The target is a DNA alkylation repair protein, possibly a single domain of it.

Target sequence: MENILNLINSLNGPNDIESLKAFKKISRMASKNPLIVEKYRSHLTEKLYHENQEICAYACWSAGIIGKKKPEWYTHSISRLFNLVNHSNDQIREYALFALGWIGRAKPELIEEHIDKIIDKHDDQCPEVRVSMIWASENIGNTKPDLFRNYIHIYEELLNDADKKVRSEAPEFFRVMGKNRPELVKNSIPKLKTKLNDAYHVTRVHSNGAIKTIEKNLKGD

Starting binder: GLTDQELEDALYMMRKRGYRQLGPNDMDEIREFAREFLASDDEDENDFEKYIRRLLRRVLAEE

Folding the sequences together gives this model.
């Protein structure tokens, strides 16, 4: 088993390639057992400010996979993560949304007053960022679906996105919302049905799953 | 090997599970993800996830 001190030393070392490799290993270990890195938390969160954009992107990703178990460790990083949502680098924006999604699922009060800043990325020029926005919405909506009650139309428009990955992810928002609050999304079923013939097979599967989940949980009314 | 569509599908699932490559696509990364994904017990899998599970079993079997 690799020594955590050796990995931390590599993380903080001068070689960015080795630092990234160490960061990836540390973050995967911590995602399973965060206590391994508890006393090194600041070494991880400070990388959200790193000038090497690949390391900064990994810091966002790390904040997501660790933050789903230890969201309170990122209380003081939230403002930085929201700044990174508008970074010029696509991957940083994508991973900042990923982090906010996991943290918001675990502890929505950390992000809920700024939910509009997440939703505003629905029209980001990068399709991976639009996918990440939807995915973040799924995770936050899993825990606190009412945050999205006035934004359903945005996800309906994403069903018709030009990018197939965005179109395939959009139905998943409806499936997740449909689990606990099917009444908020029942009127979206006609639009979901139009996606059952989408050219991309994942969109067809996810749209069918969303419809079934909404209908199943309406019957429980 | 994986077809182009199968590779795209695997990479999509990797992203959804927080497994994001920050470099060239690498079969070692996909195999690492496969080992983790196949070890998990997911009682509520949809049809796409079931397809991915079969795909990743094939990836590891070819190793």
């Amino acid at each position: 088993m690799e020594n955590i001190l050796n990995l931390i030393n590599s993380l903080n070392g001068p070689n960015d390639i080795e630092s990234l490799k160490a960061f990836k290993k540390i973050s995967r270990m911590a995602s399973k057992n965060p206590l391994i890195v508890e006393k090194y938390r600041s070494h991880l969160t400070e990388k959200l400010y790193h000038e090497n954009q690949e390391i900064c992107a990994y810091a966002c990703w790390s904040a997501g996979i660790i933050g789903k178990k230890k969201p309170e460790w990122y209380t003081h990083s939230i403002s930085r993560l929201f700044n990174l949502v508008n970074h010029s680098n696509d991957q940083i924006r994508e991973y900042a949304l990923f982090a906010l999604g996991w943290i918001g699922r675990a502890k929505p009060e950390l992000i809920e007053e700024h939910i509009d800043k997440i939703i505003d990325k629905h029209d980001d020029q990068c399709p991976e960022v639009r996918v990440s926005m939807i995915w973040a919405s799924e995770n936050i909506g899993n825990t606190k679906p009412d945050l999205f009650r006035n934004y359903i139309h945005i996800y309906e428009e994403l069903l018709n996105d030009a990018d197939k990955k965005v179109r395939s992810e959009a139905p998943e928002f409806f499936r997740v919302m449909g689990k606990n609050r099917p009444e908020l999304v029942k009127n979206s079923i006609p639009k979901l049905k139009t996606k059952l013939n989408d050219a991309y097979h994942v969109t067809r599967v996810h749209s069918n799953g969303a419809i079934k989940t909404i209908e199943k949980n309406l019957k429980g009314d | 090997g994986l077809t182009d569509q199968e590779l795209e599908d695997a990479l999509y699932m990797m992203r959804k599970r927080g497994y994001r490559q920050l470099g060239p696509n690498d079969m070692d990364e996909i195999r690492e993800f496969a080992r983790e994904f196949l070890a998990s017990d997911d009682e509520d899998e949809n049809d796409f996830e079931k397809y991915i599970r079969r795909l990743l079993r094939r990836v590891l079997a070819e190793e």

Nothing here is measured: every structure and every effect on binding is a computed prediction.

True or false: Leu22Ser + Phe48Val is predicted to favor binding over the starting design. The binder's loop residue Leu22 rests on target Tyr58, and Phe48, in its third helix, on target Val202.

Result: False; binding is predicted to suffer. The variant has no reliable placement on the target. Both mutations shrink a hydrophobic side chain, probably costing buried surface, but their effects cannot be separated. The starting design remains the running best.

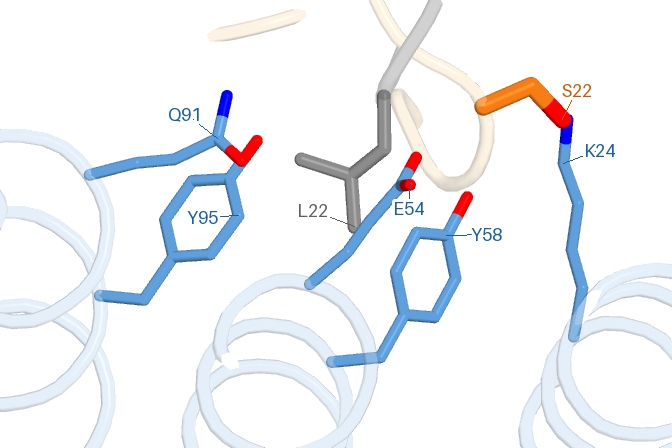
Leu22Ser, overlaid on the earlier design's pose near target Lys24, Tyr58 and Tyr95, with the old side chain gray, the new one orange and target residues blue. Dashes in these pictures mark polar contacts in a single prediction; only those that persist from model to model count as bonds in the text.

Would Arg20Leu help or hurt the modelled interaction? In the same binder loop, Arg20 lies against target Trp61 and Tyr95, hydrogen-bonds to Tyr95 and forms a salt bridge with Glu94.

Result: Help, and this becomes the running best. Leucine gives up the polar bonds but keeps both aromatic partners and adds Tyr58, while binder Tyr12 leaves target Val202 and His206. This aromatic patch may suit a compact hydrophobic group better than a charge that is costly to strip of water.

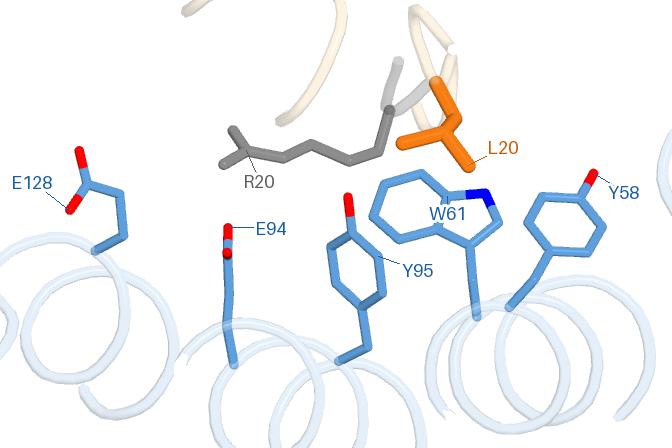
Arg20Leu beside target Tyr58, Trp61, Glu94 and Tyr95.

Gain, loss or no change in predicted binding from Leu22Glu + Asn46Ser? Both are binder loop positions, with Leu22 now touching target Lys24 and Asn46 touching Val205.

Result: Gain, and both mutations are carried forward. Glu22 stays against Lys24 and adds a salt bridge, a plausible advantage beside a positive charge, while Ser46 meets target Arg175. The binder's first helix gains contacts with target His201, Lys165 and Trp135 but loses its bridge to Glu172. Neither mutation can claim the credit alone.

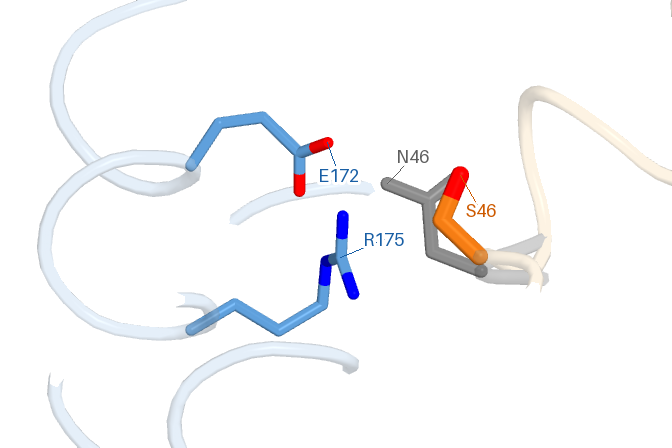
Asn46Ser near target Glu172 and Arg175, with the old binder overlaid on the new pose.

Is Arg15Met + Ser46Asp predicted to be enhancing, neutral or detrimental for affinity? Arg15, in the binder's first helix, pairs with target Glu94 and leans on Trp135, while Ser46 touches Arg175.

Result: Strongly detrimental, so the pair is dropped. No convincing complex emerges. Methionine cannot replace the bridge to Glu94, which may be the trouble, though Asp46 could contribute despite its seemingly suitable charge.

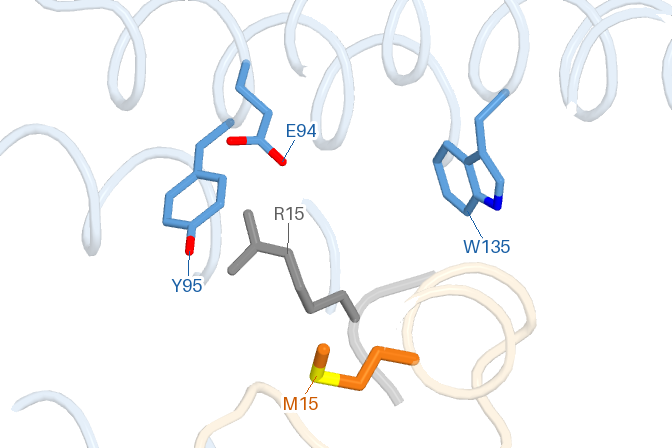
Arg15Met beside target Glu94, Tyr95 and Trp135.

Hypothetically, would Arg17Lys + Tyr19Met make this binder worse or better? Arg17, in the first helix, only grazes target Lys68, and Tyr19, in the following loop, lies against target Arg28.

Result: Much worse in the prediction, and the running best stands. The binder finds no dependable position. An aromatic ring can stack against arginine, so losing Tyr19 is a plausible cause, but this round does not isolate it.

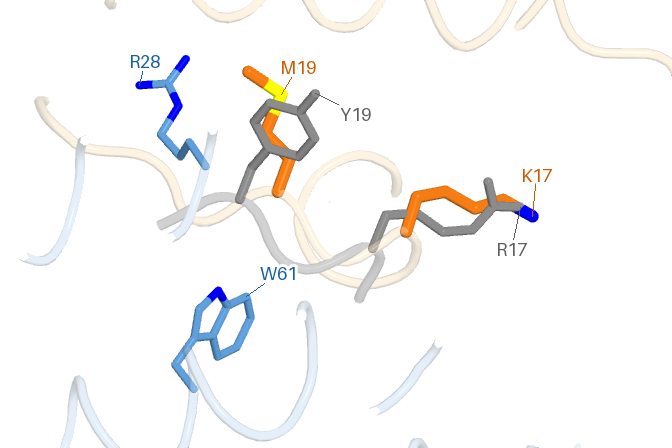
Arg17Lys + Tyr19Met near target Arg28 and Trp61.

True or false: relative to the running best, Arg15Glu would favor binding. Binder Arg15 still bridges to target Glu94 and contacts Trp135.

Result: False; it is expected to disfavor binding and is set aside. Glu15 keeps the Trp135 contact but puts a negative charge near Glu94, likely turning attraction into repulsion. Binder Tyr12 also loses target Lys165, and binder Glu22 its bridge to Lys24.

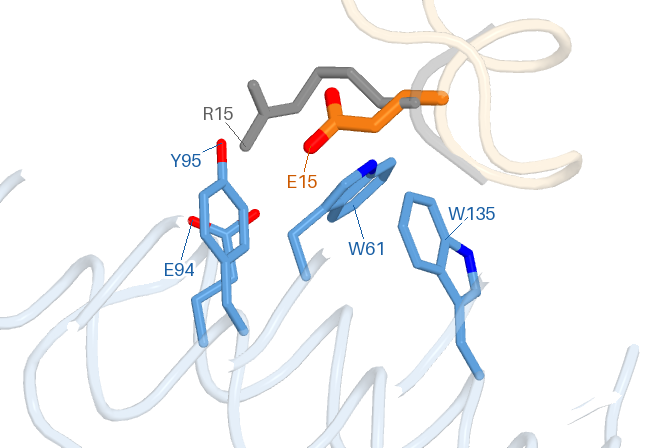
Arg15Glu beside target Trp61, Glu94, Tyr95 and Trp135.

Would Gly18Thr + Tyr19Asn help or hurt? In the binder's loop, the Gly18 backbone hydrogen-bonds to target Trp61, and Tyr19 rests on Arg28.

Result: Hurt, by a wide predicted margin, so neither is kept. The complex is too uncertain to read. Glycine allows backbone angles that threonine resists, and the ring at position 19 is again missing, so either mutation could be responsible.

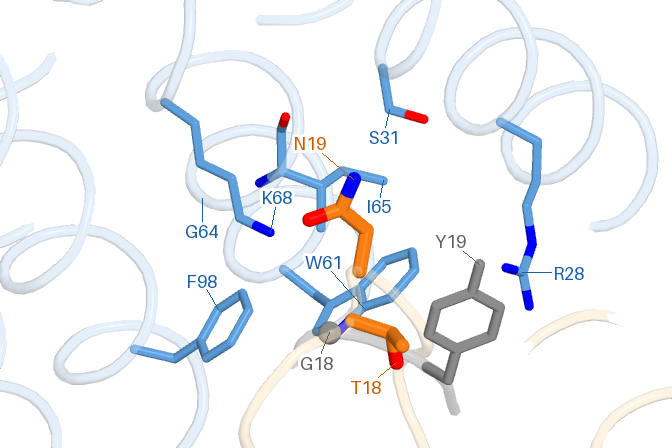
Gly18Thr + Tyr19Asn, overlaid on the earlier design's pose near target Arg28, Trp61 and Lys68.

Gain, loss or no change from Lys16Trp + Leu20Met? Lys16, in the binder's first helix, lies along target Trp135 and bridges to Glu138 and Glu169. Leu20 sits against target Tyr58, Trp61 and Tyr95.

Result: A large predicted loss, and the pair is discarded. No trustworthy arrangement appears. Tryptophan adds bulk and removes the charge that matched the glutamates, while methionine may fit the aromatic patch less well.

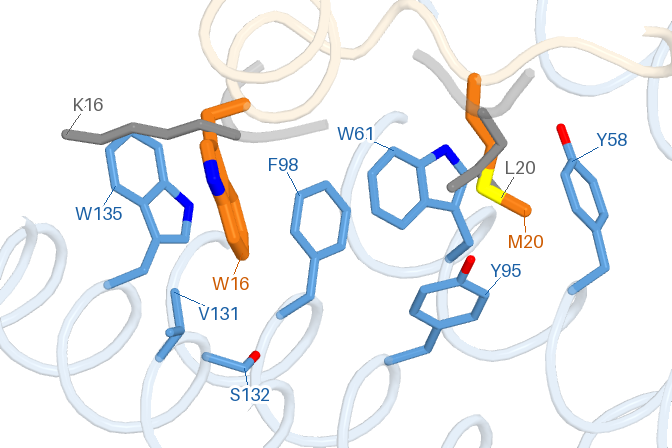
Lys16Trp + Leu20Met among target Tyr58, Trp61, Tyr95 and Trp135.

How would you classify the effect of Glu36Asp on affinity: enhancing, neutral or detrimental? Glu36, in the binder's second helix, forms a salt bridge with target Lys32.

Result: About neutral, as computed, and Glu36 stays. Aspartate makes the same bridge, probably because the flexible lysine can accommodate a shorter partner.

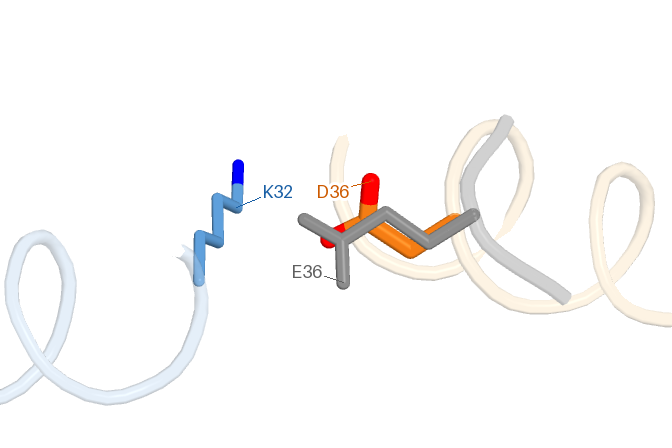
Glu36Asp beside target Lys32.

Would Lys16Phe + Leu20Met make the binder worse or better? Again, binder Lys16 engages target Trp135, Glu138 and Glu169, and Leu20 the aromatic patch.

Result: Predicted to be far worse, leaving the running best unchanged. The binder again lacks a credible placement. Phenylalanine cannot pair with glutamates either, but both aromatic variants carry Met20, so position 16 cannot be singled out.

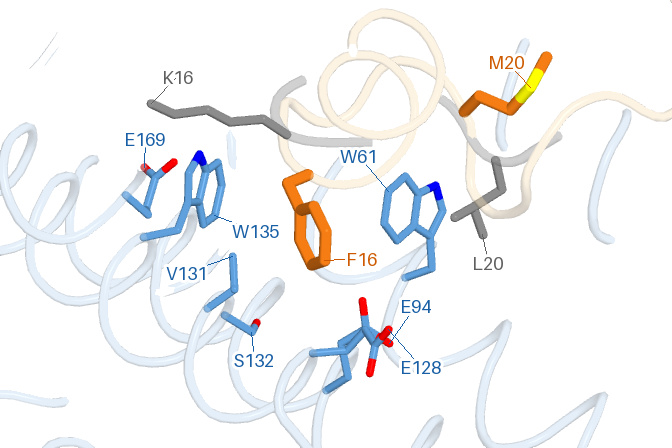
Lys16Phe + Leu20Met near target Trp61, Trp135 and Glu169.

True or false: Lys16Arg + Leu20Arg would favor binding. The mutations replace the binder's lysine beside target Trp135, Glu138 and Glu169, and its leucine against Tyr58, Trp61 and Tyr95.

Result: False; modelled binding falls sharply, and both are rejected. No clear binding mode emerges, although position 16 stays positive. Restoring Arg20 undoes an earlier gain, yet the starting design could dock with it, so arginine's broader head may also fit poorly at position 16.

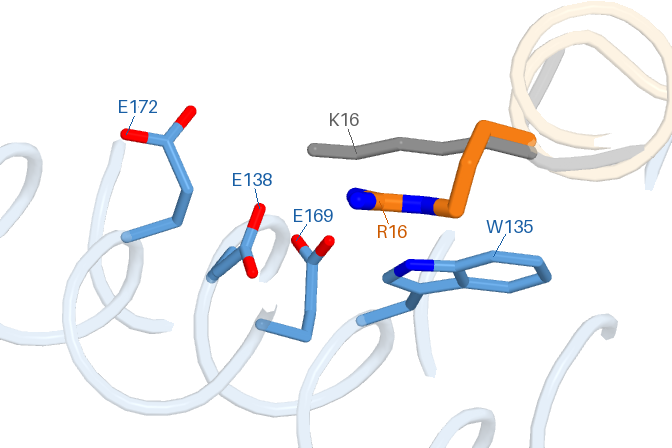
Lys16Arg, overlaid on the earlier design's pose near target Trp135, Glu138, Glu169 and Glu172.

Would Phe48Trp help or hurt the interaction? Phe48, in the binder's third helix, nestles against target Val202 and His206.

Result: Hurt, heavily according to the prediction, so Phe48 stays. Tryptophan retains His206 but loses Val202. Binder Gln21 gains target Tyr58, but Glu8 loses its bridge to target Lys164 and its packing on Lys165, and Gly18 loses its bond to Trp61. The larger ring seems to shift the whole binder.

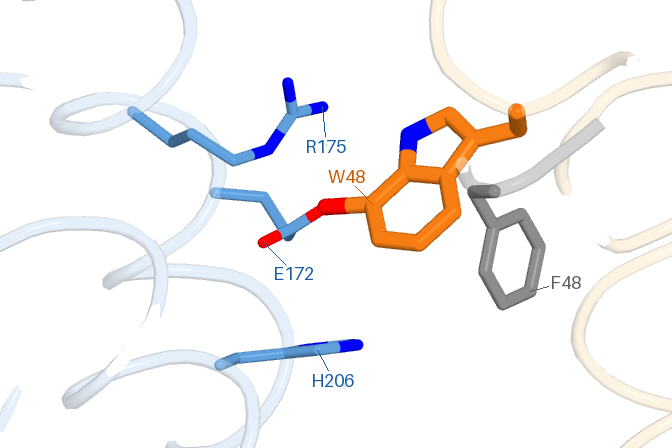
Phe48Trp near target Glu172, Arg175 and His206, with the old binder overlaid on the new pose.

Gain, loss or no change from Glu8Leu + Asp9Asn? In the binder's first helix, Glu8 bridges to target Lys164 and Lys165, while Asp9 just brushes Tyr200, His201 and Val202.

Result: A steep computed loss, and the pair is not kept. The binder's position becomes uncertain. Removing negative charge near the lysines is a likely reason, though each mutation's share is unknown.

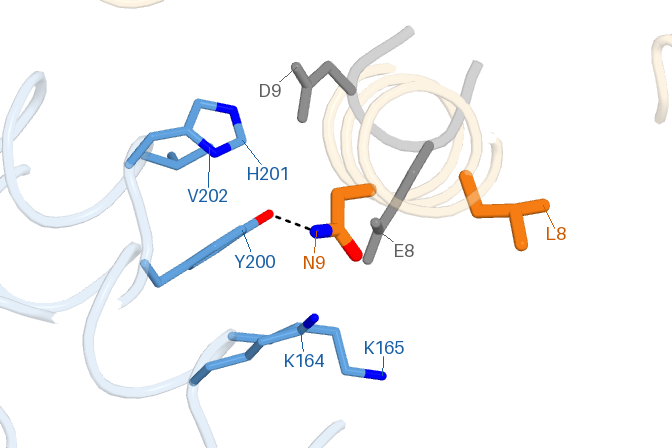
Glu8Leu + Asp9Asn near target Lys164, Lys165 and His201.

Is Glu43Asp expected to be enhancing, neutral or detrimental? Glu43, in the binder loop before the third helix, has no consistent contact with the target.

Result: Enhancing in the model, making this the running best. Asp43 forms a salt bridge with target Arg105, perhaps because the shorter side chain holds its charge in a better place. Binder Arg15, Lys16 and Arg17 gain contacts with target Trp61, Glu172 and Trp102, respectively, while Glu8 and Tyr12 loosen their hold around target Lys164 and Lys165.

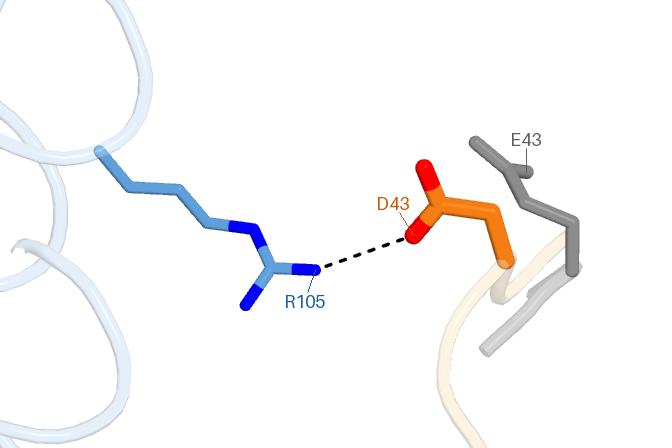
Glu43Asp beside target Arg105, with the old binder overlaid on the new pose.

Hypothetically, would Glu32Gln + Asp43Ala make the binder worse or better? Glu32, in the binder's second helix, bridges to target Arg28, and Asp43 to Arg105.

Result: Far worse, by prediction, so both acids stay. Neither replacement keeps a lasting target contact, and binder Arg15 and Arg17 slip off target Trp61 and Trp102. Losing the salt bridges probably outweighs relief of the repulsion between binder Arg17 and target Arg105, though the mutations act together here.

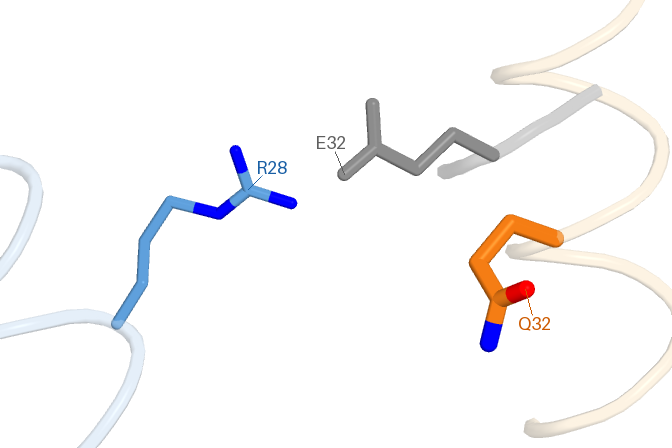
Glu32Gln beside target Arg28.

The best design overall carries Arg20Leu + Leu22Glu + Glu43Asp + Asn46Ser and is predicted to bind far better than the start, with a confidently modelled interface.

Final binder: GLTDQELEDALYMMRKRGYLQEGPNDMDEIREFAREFLASDDDDESDFEKYIRRLLRRVLAEE

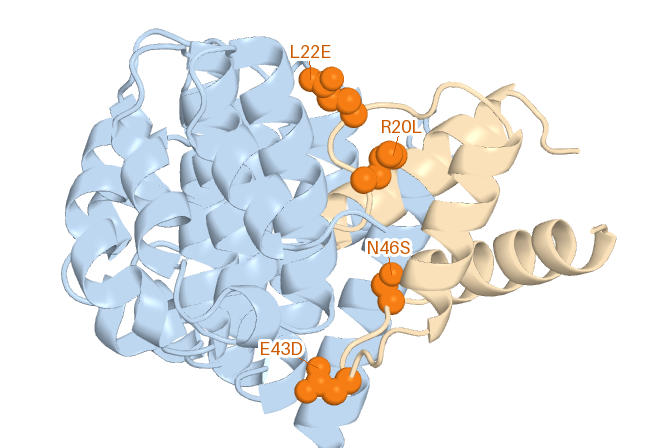
The whole final complex, with the target pale blue, the binder pale orange and side chains that differ from the start as orange spheres.

What does this target want from a binder? The predictions favor positive side chains on the first helix: Arg15 for target Glu94, and Lys16 for Glu138, Glu169 and Glu172, both joining binder Tyr12 against target Trp135. They favor acids facing the target's basic residues: Glu8 for Lys165, Glu32 for Arg28, either acid at position 36 for Lys32, Asp43 for Arg105, and Asp44 for Arg175 and Lys179.

Shape appears to matter too. Phenylalanine at binder position 48 suits target Val202 and His206. Leucine is preferred to arginine at position 20, although in the final model it is binder Gln21 that covers target Tyr58, Trp61 and Tyr95. The predictions argue against a negative charge at position 15 and a bulkier ring at 48. On the weaker evidence of paired mutations, they also discourage neutralizing the bridging acids or replacing Lys16, Gly18 or Tyr19.